# Nanobody substitutions against an ArsR family regulator

The target is an ArsR family transcriptional regulator from Mesorhizobium.

Target sequence: MNLSQLSSDLDKAFASLADPTRRAILERLTHEGEVAVGELAERFPTSLTAVIKHIDVLCDAGLVRRTRRGRNVCCSLVPAPMAEAKAWLERNLAFWNSSFDRLGEIVDGDKE

Starting nanobody, numbered sequentially rather than by an antibody scheme: QVQLVESGGGVVQPGRSLRLSCAASGSTDDIRVMGWYRQAPGKQRELVASINVGYGRPNYADSVKGRFTISRDNSKNTMYLQMNSLKPEDTAVYYCYAIVFEDDDGGYVESVKYWGQGTQVTVSS

The predicted pose of the binder on its target:
């Protein structure tokens, strides 16, 4: 995995999360598991076209997949890209927490 | 694949009506949404109306609500746009549009968009 490809994947993941409707779609899929696209769309006040566009963005980011279930097409979560975004945040949060803890140690160590 | 052919455009006076048709052929069983976009000269293509296949739930741009009606016939291969109380600002090329769910190589489903070639609507005195 090269750095350019990893950065592009993270960009898509974060960009896909920067919309309240897309976050709501992900939350419903988390709670309900696999949901037909038509049923998912009826739970939002927007058109089916607009919901499909949101789902397309989530699919392009690798967070959601569509599968055929008989006559229906259903959506479900794909956790791996979300896990990479989570890991990135955790590494950077841990850095700041560690740096903050080191600052505290320097201050305490100076007293000794 | 899906092919879309529009018809019914023309030149009409303000206040009159036109009915556009869009005939779909090919793999039409997988169509999920059909609708209309329009593009006036020098402007971006904008949504006019769309309808869900199956439930028949229409959606309209604010500028056409109450004047335009989108529908499908019982065959579900042809969509119509009834345009009443036409105004000069409705002048545009109108494009039929479809969203189709198609299988990909990985065993999943992708959303594919298809467009017609467009039909001219001109509203002028």
């Amino acid at each position: 995995m090269n750095l350019s490809q990893l950065s592009s994947d993270l960009d898509k993941a974060f960009a896909s999360l920067a919309d309240p409707t897309r976050r709501a779609i992900l939350e419903r899929l988390t709670h309900e598991g696999e949901v037909a696209v038509g049923e998912l769309a009826e739970r939002f006040p927007t058109s089916l076209t607009a919901v499909i566009k949101h789902i397309d963005v989530l699919c392009d980011a690798g967070l959601v997949r569509r599968t055929r279930r008989g006559r229906n097409v259903c959506c479900s979560l794909v956790p791996a890209p979300m896990a990479e975004a989570k890991a990135w945040l955790e590494r950077n949060l841990a850095f700041w927490n560690s740096s903050f803890d080191r600052l505290g140690e320097i201050v305490d160590g100076d007293k000794e | 694949q899906v092919q879309l052919v529009e018809s019914g455009g023309g030149v009409v006076q303000p206040g009159r009506s036109l009915r556009l048709s869009c005939a779909a052929s090919g793999s039409t069983d997988d169509i999920r949404v059909m609708g209309w976009y329009r593009q006036a000269p020098g402007k971006q293509r904008e949504l006019v109306a769309s309808i869900n296949v199956g439930y028949g739930r229409p959606n309209y741009a604010d500028s056409v609500k109450g004047r335009f009606t989108i529908s499908r016939d019982n065959s579900k291969n042809t969509m119509y746009l009834q345009m009443n109380s036409l105004k000069p600002e409705d002048t545009a090329v109108y494009y039929c549009y479809a969203i189709v769910f198609e299988d990909d190589d990985g065993g999943y489903v992708e959303s594919v968009k298809y467009w017609g070639q467009g039909t001219q609507v001109t509203v002028s005195s």

Every structure and effect on binding described here comes from computation, not experiment.

## CDR3 and CDR1 beside target Asp56 and Arg68

Introducing Ser111→Asn into the nanobody is predicted to lower binding. In CDR3, Ser111 hydrogen-bonds to Asp56 on a target helix. The asparagine variant cannot be placed reliably, so its contacts offer no explanation. The starting design remains the running best.

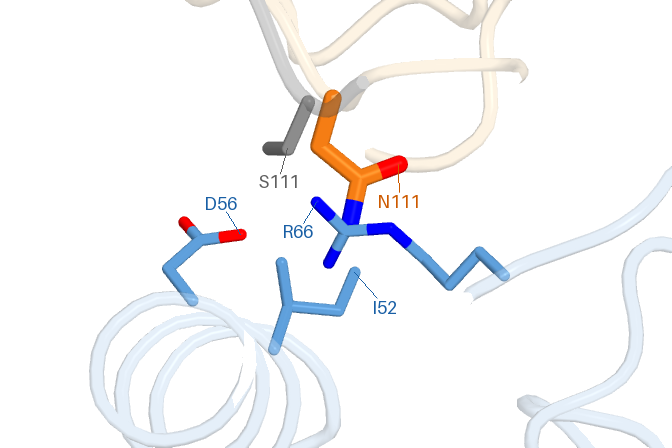
Ser111→Asn, overlaid on the earlier pose near target Ile52, Asp56 and Arg66, with the old side chain gray, the new one orange and target residues blue. In every panel, a dashed line is a polar contact in that particular model; only those that persist from model to model count as bonds in the text.

The predicted outcome of Arg32→Glu is improved engagement of the target. In CDR1, Arg32 puts a positive charge close to target Arg68. Glutamate only grazes target Leu48, so the gain plausibly comes from relieving repulsion. Binder Tyr97 also gains packing and a hydrogen bond with target Thr49. This design becomes the running best.

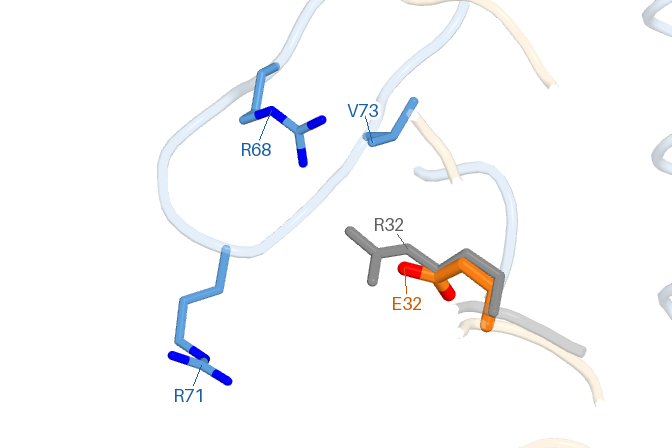
Arg32→Glu with target Arg68, Arg71 and Val73.

## CDR2 and CDR3 along the target's helices and strands

Scoring Ser50→Asp together with Val109→Gln suggests better binding. In CDR2, Ser50 only brushes target Ser47 and Thr49, whereas aspartate hydrogen-bonds to Thr49's side chain and backbone. In CDR3, Gln109 retains valine's backbone hydrogen bonding with target Arg66 and its packing on Arg66, Thr67, Arg68 and Val73, and adds a hydrogen bond to Arg68.

Meanwhile, binder Asp103 loses its salt bridge with target Arg68, and binder Lys113 approaches the like charge of target Lys53. The new hydrogen bonds may outweigh these costs, but neither substitution can be credited alone. Both are carried forward.

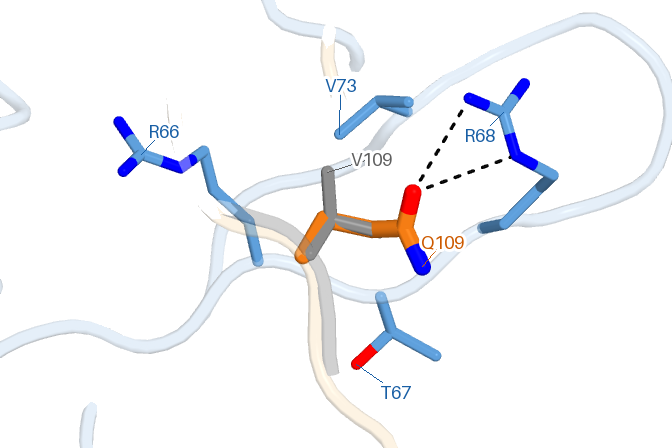
Val109→Gln with target Arg66, Thr67, Arg68 and Val73.

Tyr55→Phe, applied to this binder, yields predicted binding about equal to the running best. This CDR2 tyrosine makes only glancing contact with target Glu42, while phenylalanine rests against target Gly38. The hydroxyl appears to contribute little, and the substitution is not kept.

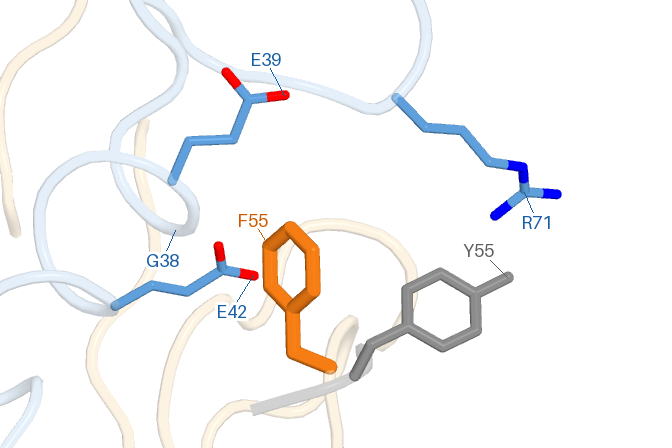
Tyr55→Phe with target Gly38, Glu39, Glu42 and Arg71.

When Tyr108→Leu is applied, predicted binding weakens. In CDR3, Tyr108 hydrogen-bonds to target Arg65 and lies against Arg65 and Arg66. Leucine finds no stable contact, though binder Asp50 gains packing on target Leu48. Losing touch with this target strand may be the cost, and tyrosine stays.

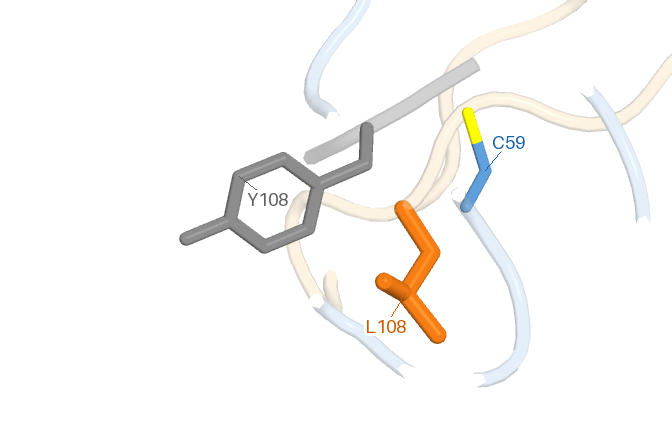
Tyr108→Leu near target Cys59, with the old binder overlaid on the new pose.

According to the structural model, Tyr97→Arg with Ser111→Tyr greatly decreases binding. The pair replaces a tyrosine that packs against and hydrogen-bonds to target Thr49, along with the serine that bonds to target Asp56. No reliable pose emerges, so the loss cannot be traced to particular contacts or to either substitution. Both are discarded.

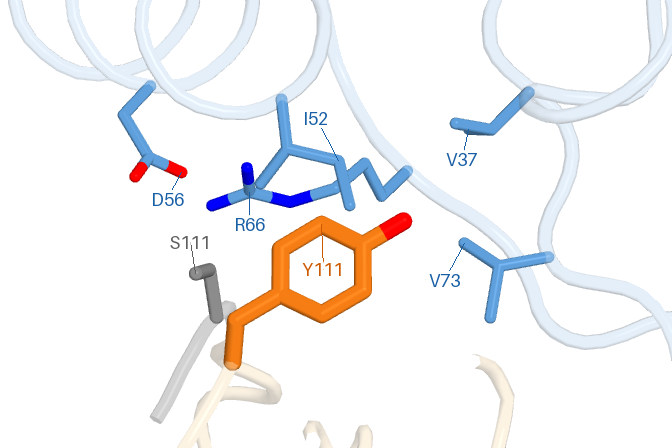
Ser111→Tyr with target Val37, Ile52, Asp56, Arg66 and Val73.

Introducing Ile99→Asp with Gln109→Val is expected to lower binding sharply. In CDR3, Ile99 packs on target Thr49 and Ile52, but aspartate reaches only Ile52. Restoring Val109 gives up the added hydrogen bond to target Arg68. Salt bridges form from binder Asp103 to target Arg68 and from binder Lys113 to target Asp56, yet do not compensate. Stripping water from a charge beside nonpolar Ile52 is a plausible penalty, though this design does not isolate it. Neither substitution is kept.

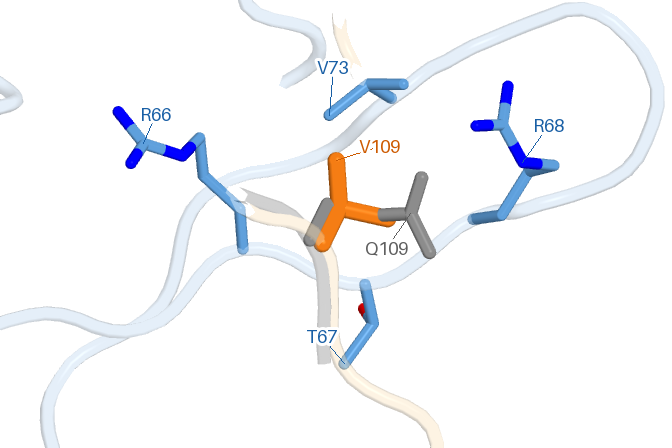
Gln109→Val with target Arg66, Thr67, Arg68 and Val73.

The computed outcome of Tyr55→Asn is an improvement in binding. Like tyrosine, asparagine only skims target Glu42. Elsewhere, binder Asp50 loses its hydrogen bond to target Thr49's backbone, and binder Tyr97 stops packing on Thr49. The contacts do not explain the gain, but Asn55 joins the running best.

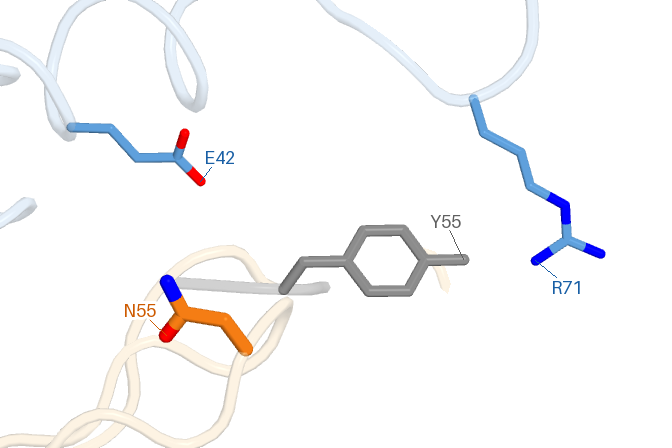
Tyr55→Asn with target Glu42 and Arg71.

Scoring Tyr108→Ile with Ser111→Thr suggests poorer binding. Isoleucine still packs on target Arg65, but loses tyrosine's hydrogen bond there and its contact with Arg66. Threonine keeps the bond to target Asp56, packs against it and adds a hydrogen bond to target Arg66. Both new side chains branch close to the backbone and might constrain CDR3, but their effects cannot be separated. The pair is dropped.

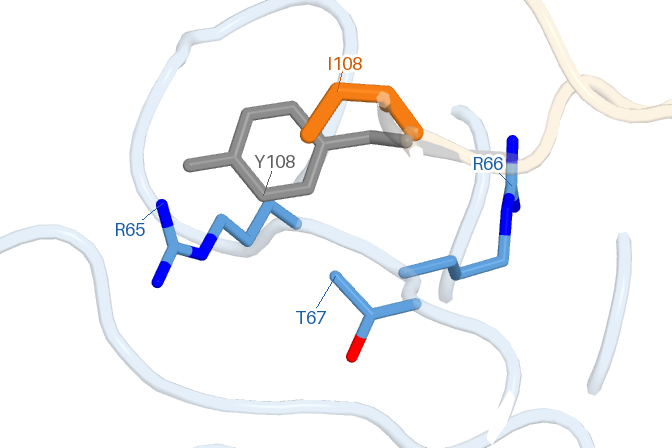
Tyr108→Ile with target Arg65, Arg66 and Thr67.

## Around target Leu48 and Ile52

Val33→Glu, applied to this binder, yields a much looser predicted complex. In CDR1, Val33 makes a nonpolar contact with target Leu48. Glutamate keeps touching Leu48, packs on target Thr49 and hydrogen-bonds to its side chain and backbone, while binder Asn55 and Arg57 engage target Glu42.

However, CDR3 loses contacts: Ile99 with target Thr49, Phe101 with target Ile52, and Ser111 with target Asp56. The longer, charged side chain seems to win local bonds at the expense of the overall fit. Valine stays.

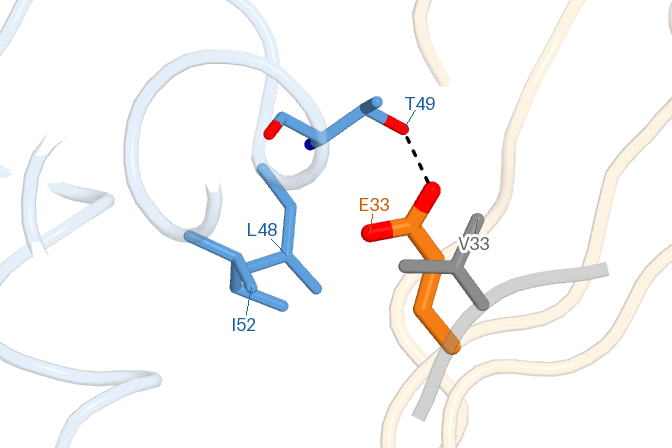
Val33→Glu with target Leu48, Thr49 and Ile52.

When Ser111→Phe is applied, modelled binding weakens greatly. The hydrogen bond to target Asp56 disappears, and the ring settles on target Val37, Ile52, Arg66 and Val73, the patch that binder Phe101 normally occupies. Phe101 loses Val37 and Ile52, and binder Tyr108 loses its bond to target Arg65. The rings appear to compete for the same surface, and new hydrogen bonds from CDR2 do not make up for it. Serine is retained.

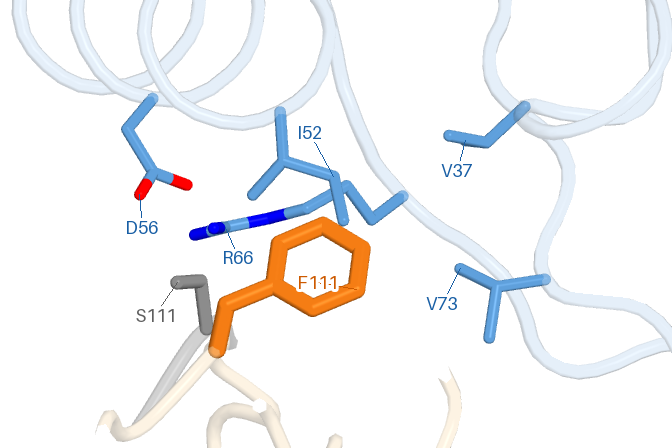
Ser111→Phe with target Val37, Ile52, Asp56, Arg66 and Val73.

## CDR3 and CDR1 at the arginine-rich strand

According to the structural model, Asp103→Glu leaves binding essentially unaffected. In the running best, this CDR3 aspartate has no lasting contact with the target, and the longer glutamate finds none either. Aspartate stays.

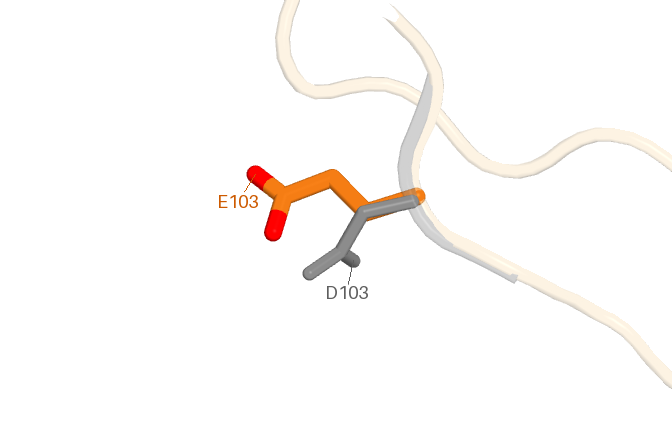
Asp103→Glu, with no target residue close enough to be drawn.

Introducing Tyr108→Ala is predicted to leave binding about the same. Alanine still touches target Arg65 but gives up the hydrogen bond and the packing on Arg66. Neither the ring nor its hydroxyl therefore seems essential, and their removal alone cannot explain the leucine result. The running best is unchanged.

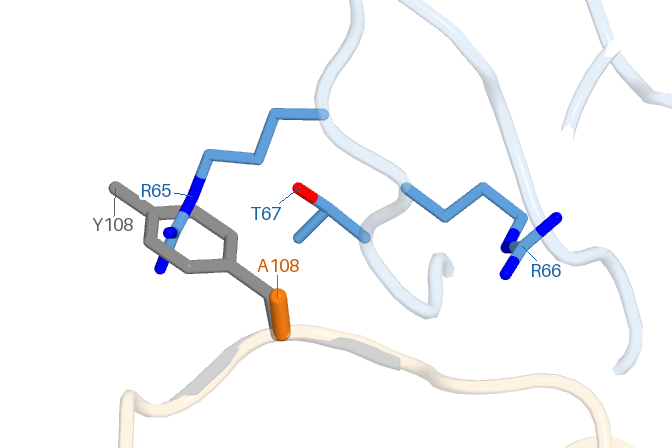
Tyr108→Ala with target Arg65, Arg66 and Thr67.

The predicted outcome of Ser111→Asn, now made in the current running best, is a large loss of binding. Asparagine preserves the hydrogen bond to target Asp56 and also packs against it, so the contacts do not account for the drop. Every replacement tried here is larger than serine and appears in a poorer design, which suggests limited room. Serine stays.

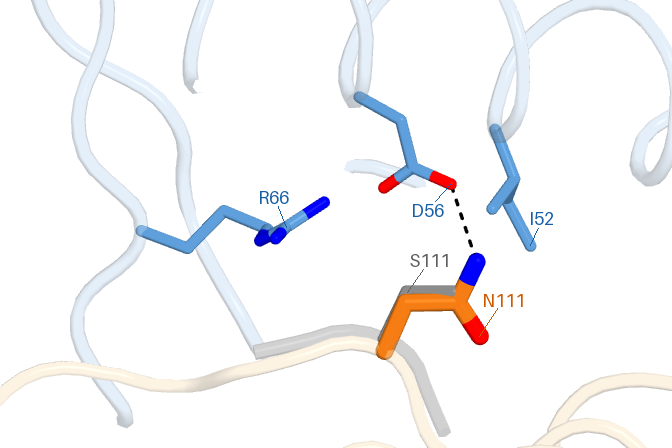
Ser111→Asn with target Ile52, Asp56 and Arg66.

Scoring Asp30→Ser with Phe101→Leu suggests far poorer binding. In CDR1, serine gives up Asp30's salt bridge with target Arg68 and keeps only marginal contact. Leu101 retains phenylalanine's packing on target Val37, Arg66 and Val73 and the backbone hydrogen bond to Arg68, but no longer reaches Ile52. Either loss could matter on this evidence, and neither substitution is kept.

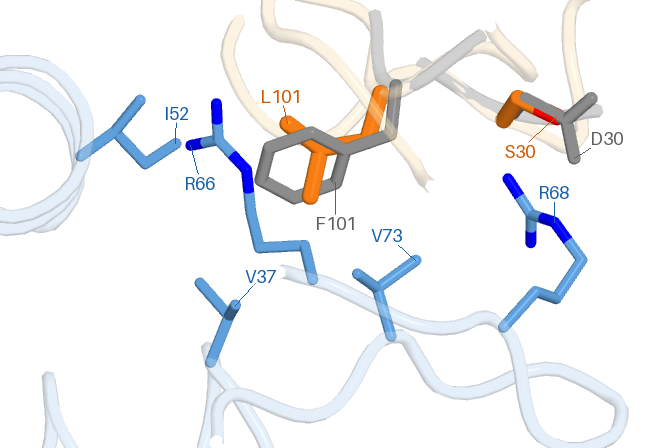
Phe101→Leu and Asp30→Ser with target Val37, Ile52, Arg66, Arg68 and Val73.

Asp30→Ser with Tyr108→Phe yields a binder predicted to be roughly equivalent to the running best. The salt bridge with target Arg68 is lost again, and phenylalanine packs on target Arg65 and Arg66 without tyrosine's hydrogen bond. Since Ser30 is tolerated here, Leu101 becomes the likelier cause of the previous loss. The pair is not carried forward.

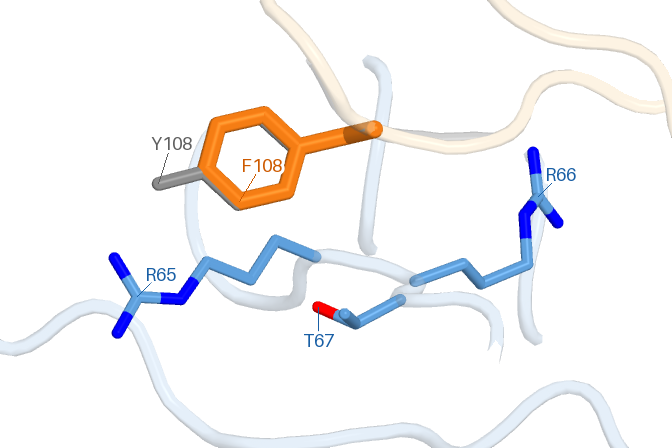
Tyr108→Phe with target Arg65, Arg66 and Thr67.

When Phe101→Ile is applied, computed binding weakens sharply. Like leucine, isoleucine keeps the contacts with target Val37, Arg66, Arg68 and Val73 but misses Ile52. Binder Tyr108 also loses target Arg65 and Arg66, while binder Asp50 gains hydrogen bonds to target Ser47 and Thr49. Being nonpolar is apparently not enough: the ring's reach seems necessary to span helix and strand. Phenylalanine stays.

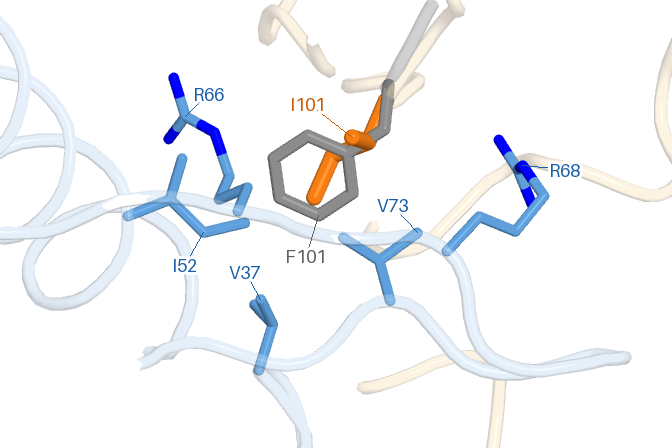
Phe101→Ile with target Val37, Ile52, Arg66, Arg68 and Val73.

According to the structural model, Tyr108→Asp leaves binding about unchanged. Aspartate packs on target Arg65 and replaces the hydrogen bond with a salt bridge, while contact with Arg66 is lost. The charge pairing may add little because water competes for both partners. Tyrosine is retained.

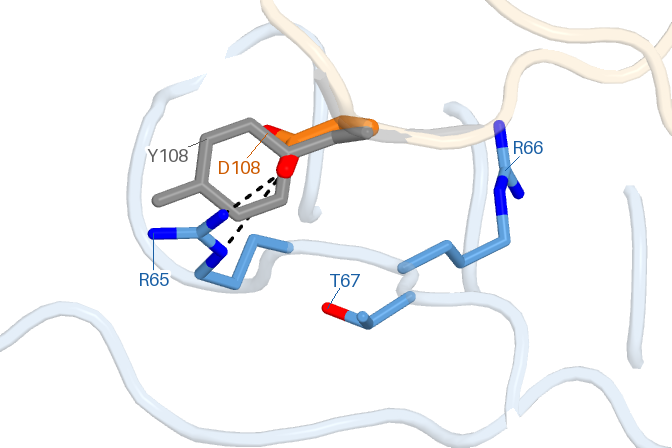
Tyr108→Asp with target Arg65, Arg66 and Thr67.

## The whole interface

The best design overall carries Arg32→Glu, Ser50→Asp, Tyr55→Asn and Val109→Gln. It is predicted to bind far better than the starting nanobody, with moderate confidence in the modelled interface.

Final sequence: QVQLVESGGGVVQPGRSLRLSCAASGSTDDIEVMGWYRQAPGKQRELVADINVGNGRPNYADSVKGRFTISRDNSKNTMYLQMNSLKPEDTAVYYCYAIVFEDDDGGYQESVKYWGQGTQVTVSS

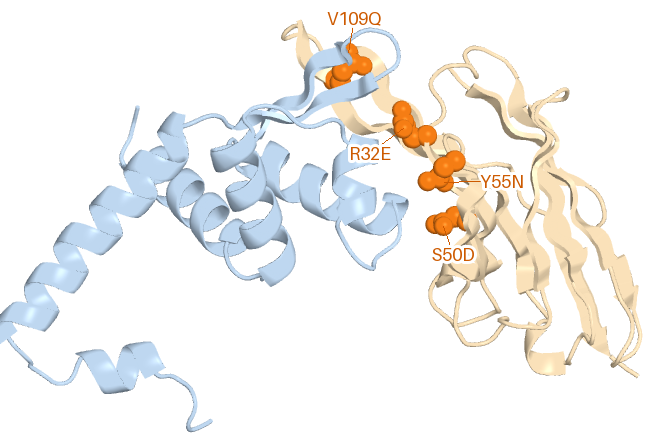
The final complex, with the target pale blue, the binder pale orange and the side chains that differ from the start as orange spheres.

The predictions favor a nonpolar center, with binder Phe101 spanning target Val37, Ile52, Arg66 and Val73, Ile99 against target Thr49 and Ile52, and Val33 against target Leu48. They also favor a small serine at binder position 111, hydrogen-bonded to target Asp56. Binder Asp50 and Gln109, which helped as a pair, supply hydrogen bonds to target Thr49 and Arg68, while the backbone at 109 pairs with target Arg66. Glutamate is preferred to arginine at binder position 32, and asparagine to an aromatic ring at 55, the latter for unclear reasons.

There is more freedom at binder positions 30, 103 and 108, although designs with leucine or isoleucine at 108 fare worse. The predictions argue against positive charge near target Arg68, an acidic side chain at binder position 33 and probably 99, a smaller aliphatic residue at 101, and anything larger than serine at 111. They favor preserving the central fit over adding hydrogen bonds or salt bridges that disturb it.